Student: The target is a TrmB N-terminal domain-containing transcription regulator from Natrialbaceae: MASQSPQGIDVSIPAGLDSAQAKLVYLYVAASGTATPERLCDDLSVKKGTVLSITSTLRDRGHLERTDSGFRLA

The starting antibody Fv, numbered sequentially along each chain, is: VH: QVQLVQSGSEVKKPGASVTVSCKASGYTFTDRQIHWVRQAPGQGLEWIGWITPRVGMFNYGQKFEDRVSMTRETSISTAYMELRSLRSDDTAVYYCLTTDSPDGYGSAYWGQGTLVTVSS VL: DIQMTQSPSTLSASVGDRVTITCRASQTINNYLAWYQQKPGKAPNILIYKASNLANGVPARFSGGGSGTEFTLTISGLQPDDFATYYCQQHGSLLWTFGQGTKVEIK

Structure prediction before any mutation:
Amino acid sequence: MASQSPQGIDVSIPAGLDSAQAKLVYLYVAASGTATPERLCDDLSVKKGTVLSITSTLRDRGHLERTDSGFRLA
Amino acid sequence: QVQLVQSGSEVKKPGASVTVSCKASGYTFTDRQIHWVRQAPGQGLEWIGWITPRVGMFNYGQKFEDRVSMTRETSISTAYMELRSLRSDDTAVYYCLTTDSPDGYGSAYWGQGTLVTVSS
Amino acid sequence: DIQMTQSPSTLSASVGDRVTITCRASQTINNYLAWYQQKPGKAPNILIYKASNLANGVPARFSGGGSGTEFTLTISGLQPDDFATYYCQQHGSLLWTFGQGTKVEIK
């Protein structure tokens, strides 16, 4: 392993994620397992409208899926 | 009461590294971001970055990206900021802080500050 | 990065004066702006959050205004305790940015 994440998680960011905020959202969900829009706002300081836009885009691209408890990696 | 207590002052030579610690109490450590801000003598406030203690993710100011590392140890509610390759213009008081909400609702809570002096 | 520019950099005033400090953002930050007061040797204290809301315990002579890219901090009836340095701070993006500060000095 070339590096260790603080959570012990080995996560690769999908190609084609262009914004820093999209990368943070993806990594957060990967590290936490699941995340609500509220948790993403609070922990990443990303505003609610931006979270909704990013998660919609990530879902459209097949990187996230919505569940009853929030978002998880697809 | 929310309280952030920082490690003591440091004197370093150019090229060294420094780590400042920030121990939190009075709230659930994993619920809030920890931000780091510095202030050189007679100068303004400069944001360094934040860490989200729940998962250990971070975001750094562009000026610091190559030299700073932010970590935390959740079992002792402590955040850490390491600044590497120190130079004389890194002499500053370094603060940690948290807020009641990322949207600014409520209050901000600052550590007491840690003076880091970089001199040859 | 969003740049925050305060004016003036230094302001001389007398007790009882009404003073206004301006903060400009290089792009819209909606109302995601805070104002801080700092006295020598101490950490800053928050005065205003979300551009216009007084933080708990802050005297009513302080008020904040503006949105988008232009913001003001006004002190109506300046008191001896108000001679300090004031900073605006944006959090409309992932990065925080502080203004360079405004020192309010006794005339």

Where do they meet?

Tutor: All structures and binding changes here are computed predictions, not observations. VH Trp50, Val55 and Met57, with VL Leu94, cover a helical surface around target Leu24 and Tyr28. Beside it, VH Gln33, Thr52 and Arg54 gather around target Asp43, while VL Tyr32 and His91 meet target Lys47 in a loop.

Student: Briefly, what does VH p.Asp31Asn do to binding?

Tutor: It greatly impairs predicted binding. This CDR-H1 aspartate only grazes target Arg39 and Asp43, yet asparagine leaves no reliable pose. Negative charge near Arg39 may help, but such faint contacts hardly explain the drop.

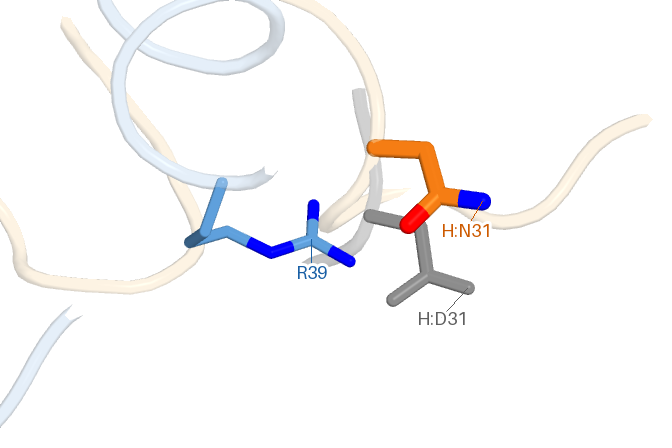
VH p.Asp31Asn near target Arg39, with the old side chain gray, the new one orange and target residues blue. Dashes in these pictures mark polar contacts in a single prediction; the text counts only contacts that most of the models share.

Student: Would the antibody bind better or worse after VH p.Trp50Phe?

Tutor: Worse, the prediction says. In CDR-H2, tryptophan rests against target Leu24 and Leu44. Phenylalanine gives no dependable pose, perhaps because its smaller ring underfills that hydrophobic space.

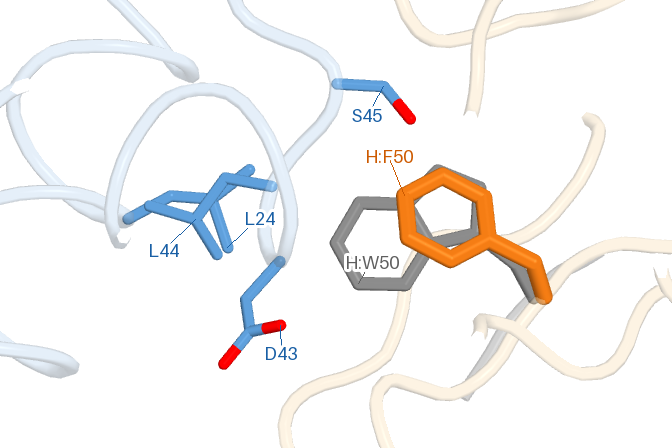
VH p.Trp50Phe, overlaid on the earlier pose, with target Leu24, Asp43, Leu44 and Ser45.

Student: Does VL p.His91Pro damage binding?

Tutor: It doesn't; predicted binding is stable, and the parent sequence stays. Proline in CDR-L3 loses the backbone hydrogen bond to target Lys47, while VH contacts with target Leu44 and Ala31 also lapse. These seem dispensable here.

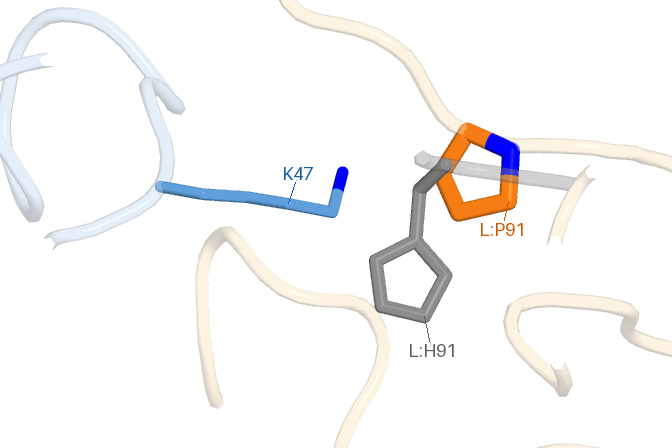
VL p.His91Pro beside target Lys47.

Student: Does VH p.Thr52Asn make the antibody stickier?

Tutor: No, it is modelled as far less sticky. This CDR-H2 threonine sits against target Asp43, and asparagine leaves the pose uncertain. Although also polar, it may be the wrong shape for the space.

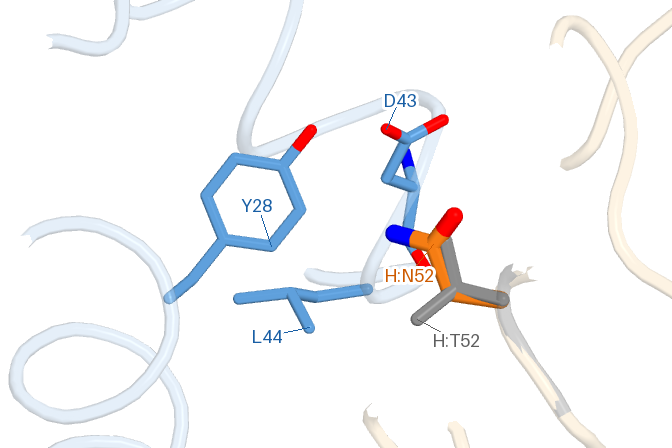
VH p.Thr52Asn, overlaid on the earlier pose, with target Tyr28, Asp43 and Leu44.

Student: And the effect of VL p.Gly92Pro?

Tutor: It impairs predicted binding. Glycine brushes target Lys47; proline makes no lasting contact, and the VL His91 hydrogen bond and VH Trp50 contact with target Leu44 disappear. Those losses were tolerated with p.His91Pro, so the cost may instead come from constraining CDR-L3 here.

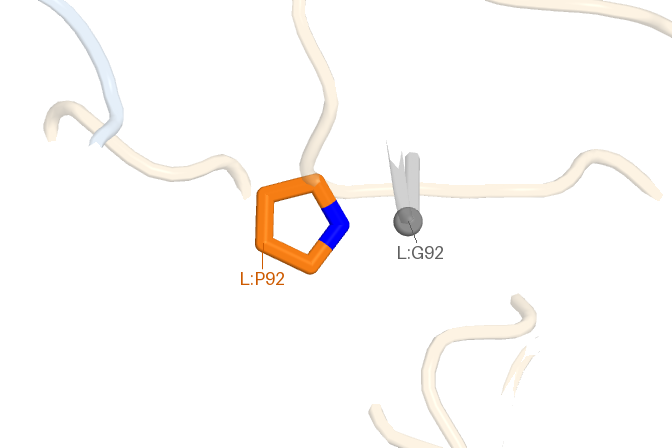
VL p.Gly92Pro, with the old binder overlaid on the new pose and no target residue close enough to draw.

Student: Better or worse after VH p.Phe58Ser?

Tutor: Better, by prediction, and this design becomes the parent sequence. The CDR-H2 phenylalanine scarcely reaches target Leu24, and serine only skims target Ser3 and Gln4. However, VH Tyr60 now packs against and hydrogen-bonds to Gln4. Removing bulk may let the target's N-terminal segment approach.

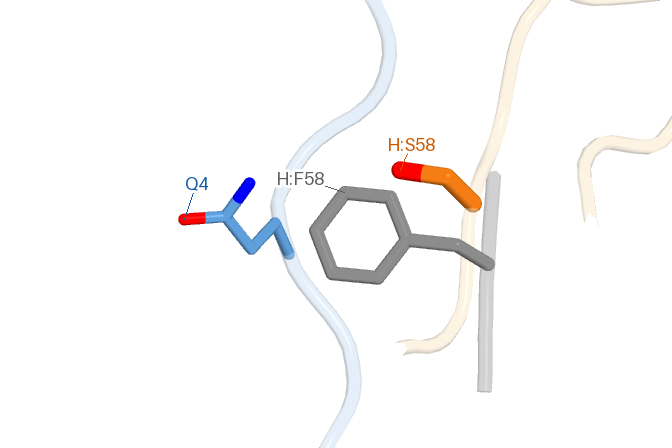
VH p.Phe58Ser near target Gln4.

Student: Is VH p.Thr52Tyr damaging?

Tutor: It is; predicted binding suffers badly. In this parent sequence, threonine both touches target Asp43 and hydrogen-bonds to its backbone. Tyrosine yields no trustworthy pose, probably because its ring cannot fit there.

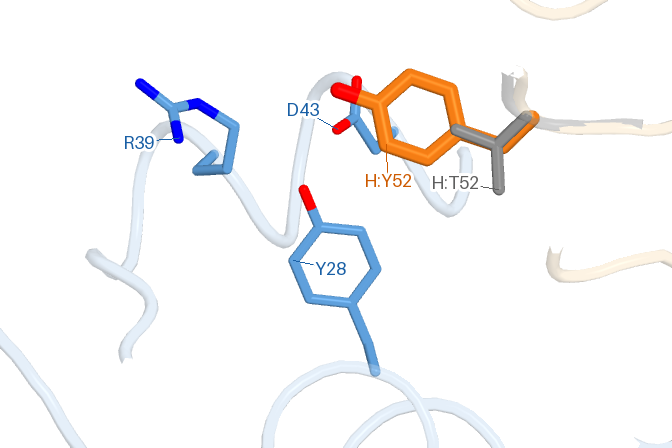
VH p.Thr52Tyr, overlaid on the earlier pose, with target Tyr28, Arg39 and Asp43.

Student: With VH Ser58 in place, does VH p.Trp50Phe make it stickier?

Tutor: No, much less sticky in the prediction. Tryptophan still lies against target Leu24 and Leu44, and phenylalanine again leaves the pose unresolved. Both backgrounds suggest the larger ring matters.

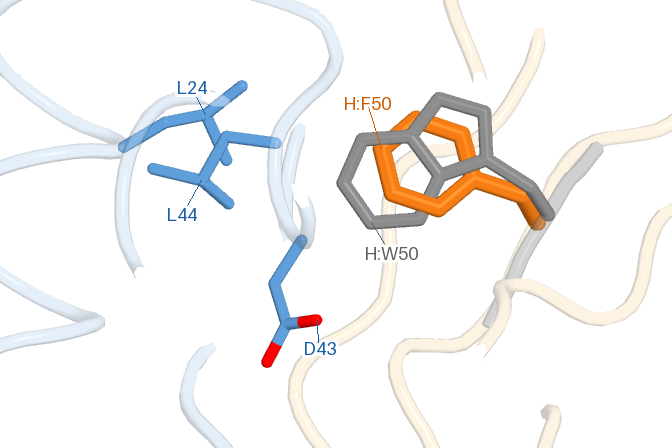
VH p.Trp50Phe with target Leu24, Asp43 and Leu44.

Student: What does VH p.Pro102Tyr do?

Tutor: It impairs computed binding. The CDR-H3 proline lies against target Asp42 and Ser45. Tyrosine keeps Ser45 and reaches target Val46 and Lys47, but gives up Asp42. The wider reach may not repay losing proline's compact fit and rigidity.

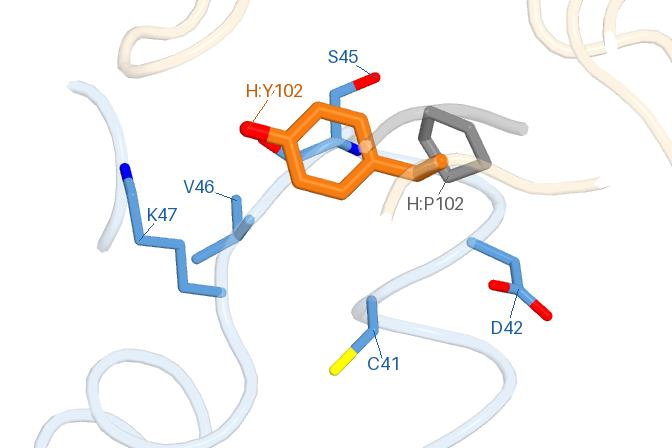
VH p.Pro102Tyr with target Asp42, Ser45, Val46 and Lys47.

Student: Would binding be better or worse with VH p.Thr52Ile?

Tutor: Worse, according to the prediction. Isoleucine touches target Asp43 and Tyr28 but has no hydroxyl for the backbone hydrogen bond. VH Trp50 and Met57 also lose target Leu44, and VH Tyr60 its hydrogen bond to target Gln4. Isoleucine fares less badly than asparagine or tyrosine, suggesting that threonine's branched shape and hydroxyl both count.

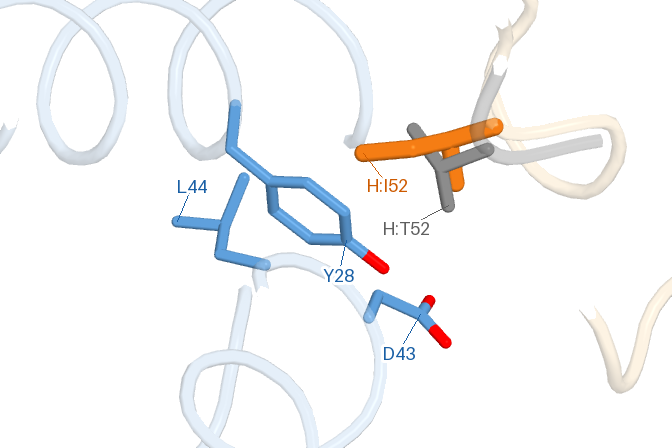
VH p.Thr52Ile with target Tyr28, Asp43 and Leu44.

Student: Does VH p.Asn59Trp harm binding?

Tutor: It doesn't; predicted binding improves, so this mutation joins the parent sequence. The CDR-H2 asparagine merely skirts target Ala2 and Ser3, whereas tryptophan lies along Ala2 through Pro6 and reaches Ala20 and Leu24. Its broad ring seems to tie the N-terminal segment to the helical surface.

Nearby, VH Ser58 gains a backbone-to-backbone hydrogen bond with target Gln7, VH Tyr60 packs against Gln7, and VH Met57 reaches target Ile9. These gains apparently outweigh some lost packing at target Asp43 and Leu44.

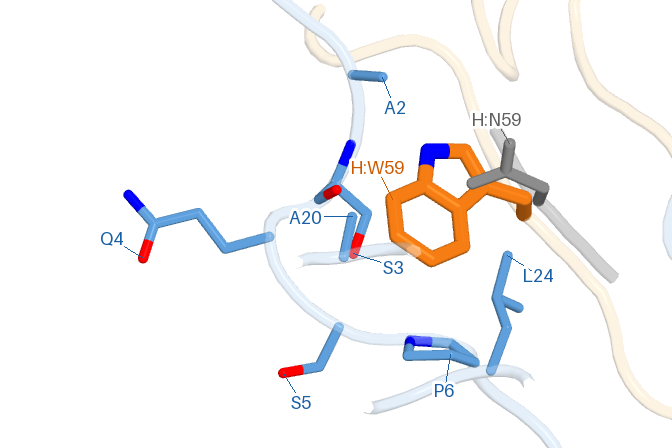
VH p.Asn59Trp with target Ala2 through Pro6, Ala20 and Leu24.

Student: Is it stickier with VH p.Arg54Gln?

Tutor: No, it is predicted to be far less sticky. This CDR-H2 arginine forms a salt bridge with target Asp43, hydrogen-bonds to target Tyr28 and leans on target Arg39 despite their like charges. With glutamine the pose changes, placing that residue at target Arg72 and Leu73. The salt bridge probably helps fix the antibody's position.

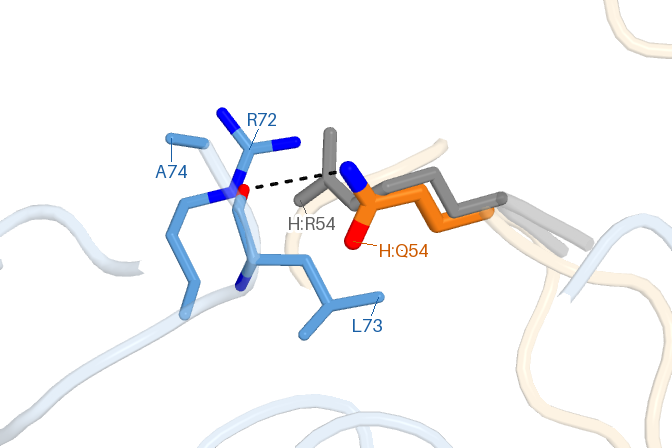
VH p.Arg54Gln, with the old binder overlaid on the new pose, near target Arg72, Leu73 and Ala74.

Student: How does VH p.Asp103Gly affect binding?

Tutor: It impairs it in the prediction. The CDR-H3 aspartate only just meets target Lys47, and glycine holds no stable contact. VH Thr52 also loses its hydrogen bond to target Asp43, and VH Gln62 its contact with target Ala2. Lost charge attraction or a looser loop could be responsible.

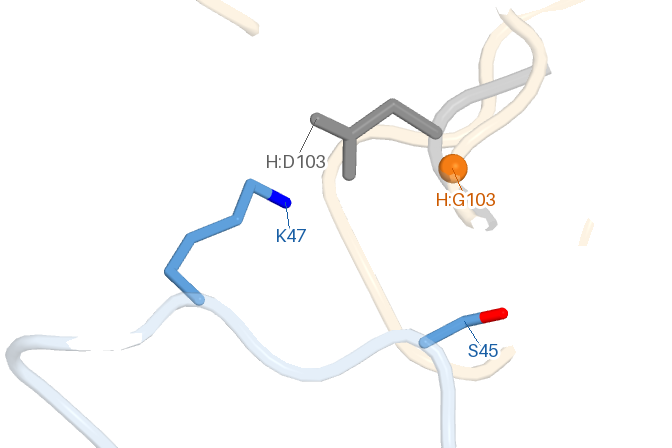
VH p.Asp103Gly near target Ser45 and Lys47.

Student: Better or worse after VL p.Leu94His?

Tutor: Far worse, as modelled. This CDR-L3 leucine nestles against target Ala20, Gln21 and Leu24, and histidine produces no convincing pose. A polar ring probably suits this largely hydrophobic patch poorly.

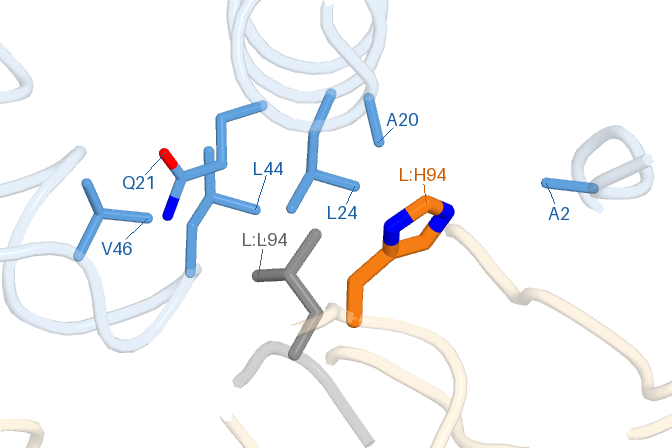
VL p.Leu94His with target Ala20, Gln21, Leu24 and Leu44.

Student: Does VL p.Tyr32Phe weaken binding?

Tutor: It doesn't; predicted binding holds steady, and the parent sequence keeps tyrosine. Either CDR-L1 ring lies against target Lys47, so the hydroxyl seems unnecessary. Elsewhere, VH Gln33 gains packing against target Asp43 while VH Gln62 loses target Ala2.

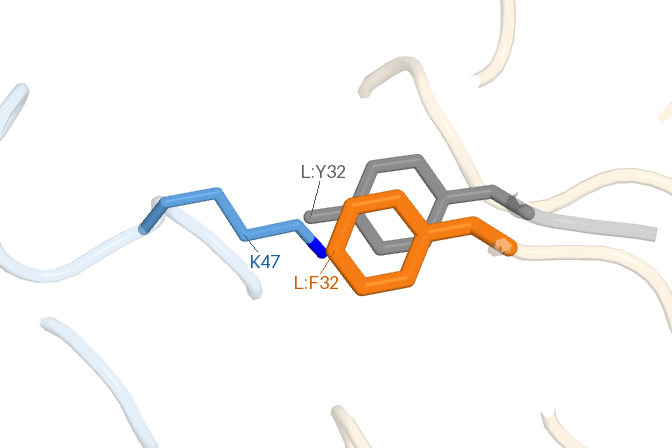
VL p.Tyr32Phe beside target Lys47.

Student: Does VL p.Leu94Phe make it stickier?

Tutor: Yes, it is predicted to be stickier, and the mutation is kept. Phenylalanine retains target Ala20, Gln21 and Leu24 and adds Ser45, while VH Gln33 and Thr52 regain packing against target Asp43. Given the histidine result, the benefit seems to need a larger side chain that stays nonpolar.

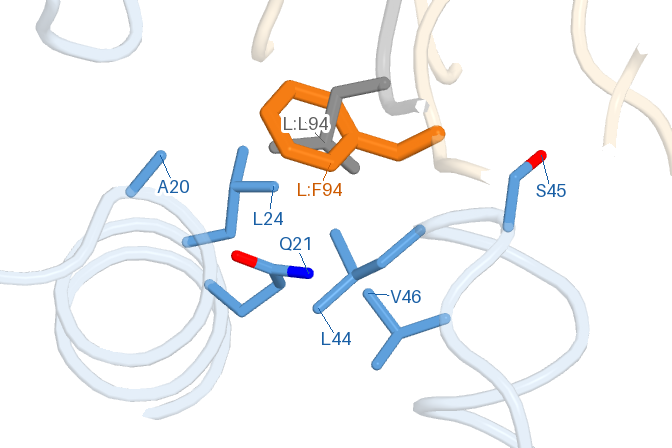
VL p.Leu94Phe with target Ala20, Gln21, Leu24 and Ser45.

Student: Which design is best overall?

Tutor: The one carrying VH p.Phe58Ser + p.Asn59Trp and VL p.Leu94Phe. It is predicted to bind far better than the starting antibody, with a confidently modelled interface: VH: QVQLVQSGSEVKKPGASVTVSCKASGYTFTDRQIHWVRQAPGQGLEWIGWITPRVGMSWYGQKFEDRVSMTRETSISTAYMELRSLRSDDTAVYYCLTTDSPDGYGSAYWGQGTLVTVSS VL: DIQMTQSPSTLSASVGDRVTITCRASQTINNYLAWYQQKPGKAPNILIYKASNLANGVPARFSGGGSGTEFTLTISGLQPDDFATYYCQQHGSFLWTFGQGTKVEIK

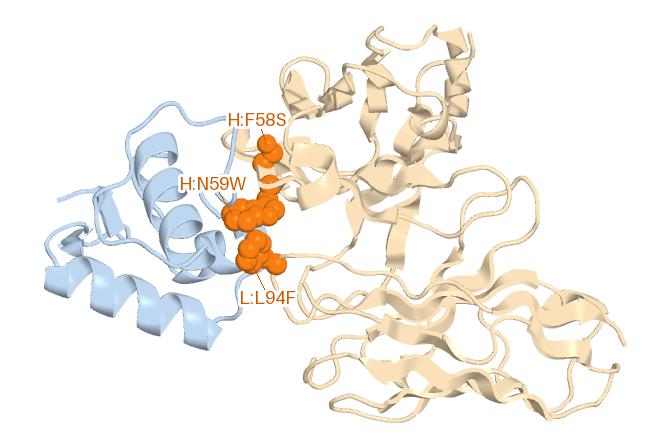
The final complex, with the target pale blue, the binder pale orange and side chains that differ from the start as orange spheres.

Student: So what does this target want from a binder?

Tutor: The predictions favor broad hydrophobic cover around target Leu24: tryptophan at VH 50 and VH 59 and phenylalanine at VL 94, with VH Val55 and Met57 along the same helix. Small serine at VH 58 seems to make room for the target's N-terminal segment, which Trp59 then engages.

Around target Asp43, they favor precise polar partners: threonine at VH 52 and arginine at VH 54, alongside the hydrogen-bonding VH Gln33. They also favor keeping VH Asp31, VH Pro102 and VH Asp103, which forms a salt bridge with target Lys47 in the final model. At VL 32, either tyrosine or phenylalanine serves.

They argue against shrinking VH Trp50, replacing VH Thr52, removing those charges, adding bulk at VH 102, or placing proline at VL 92 or a polar ring at VL 94.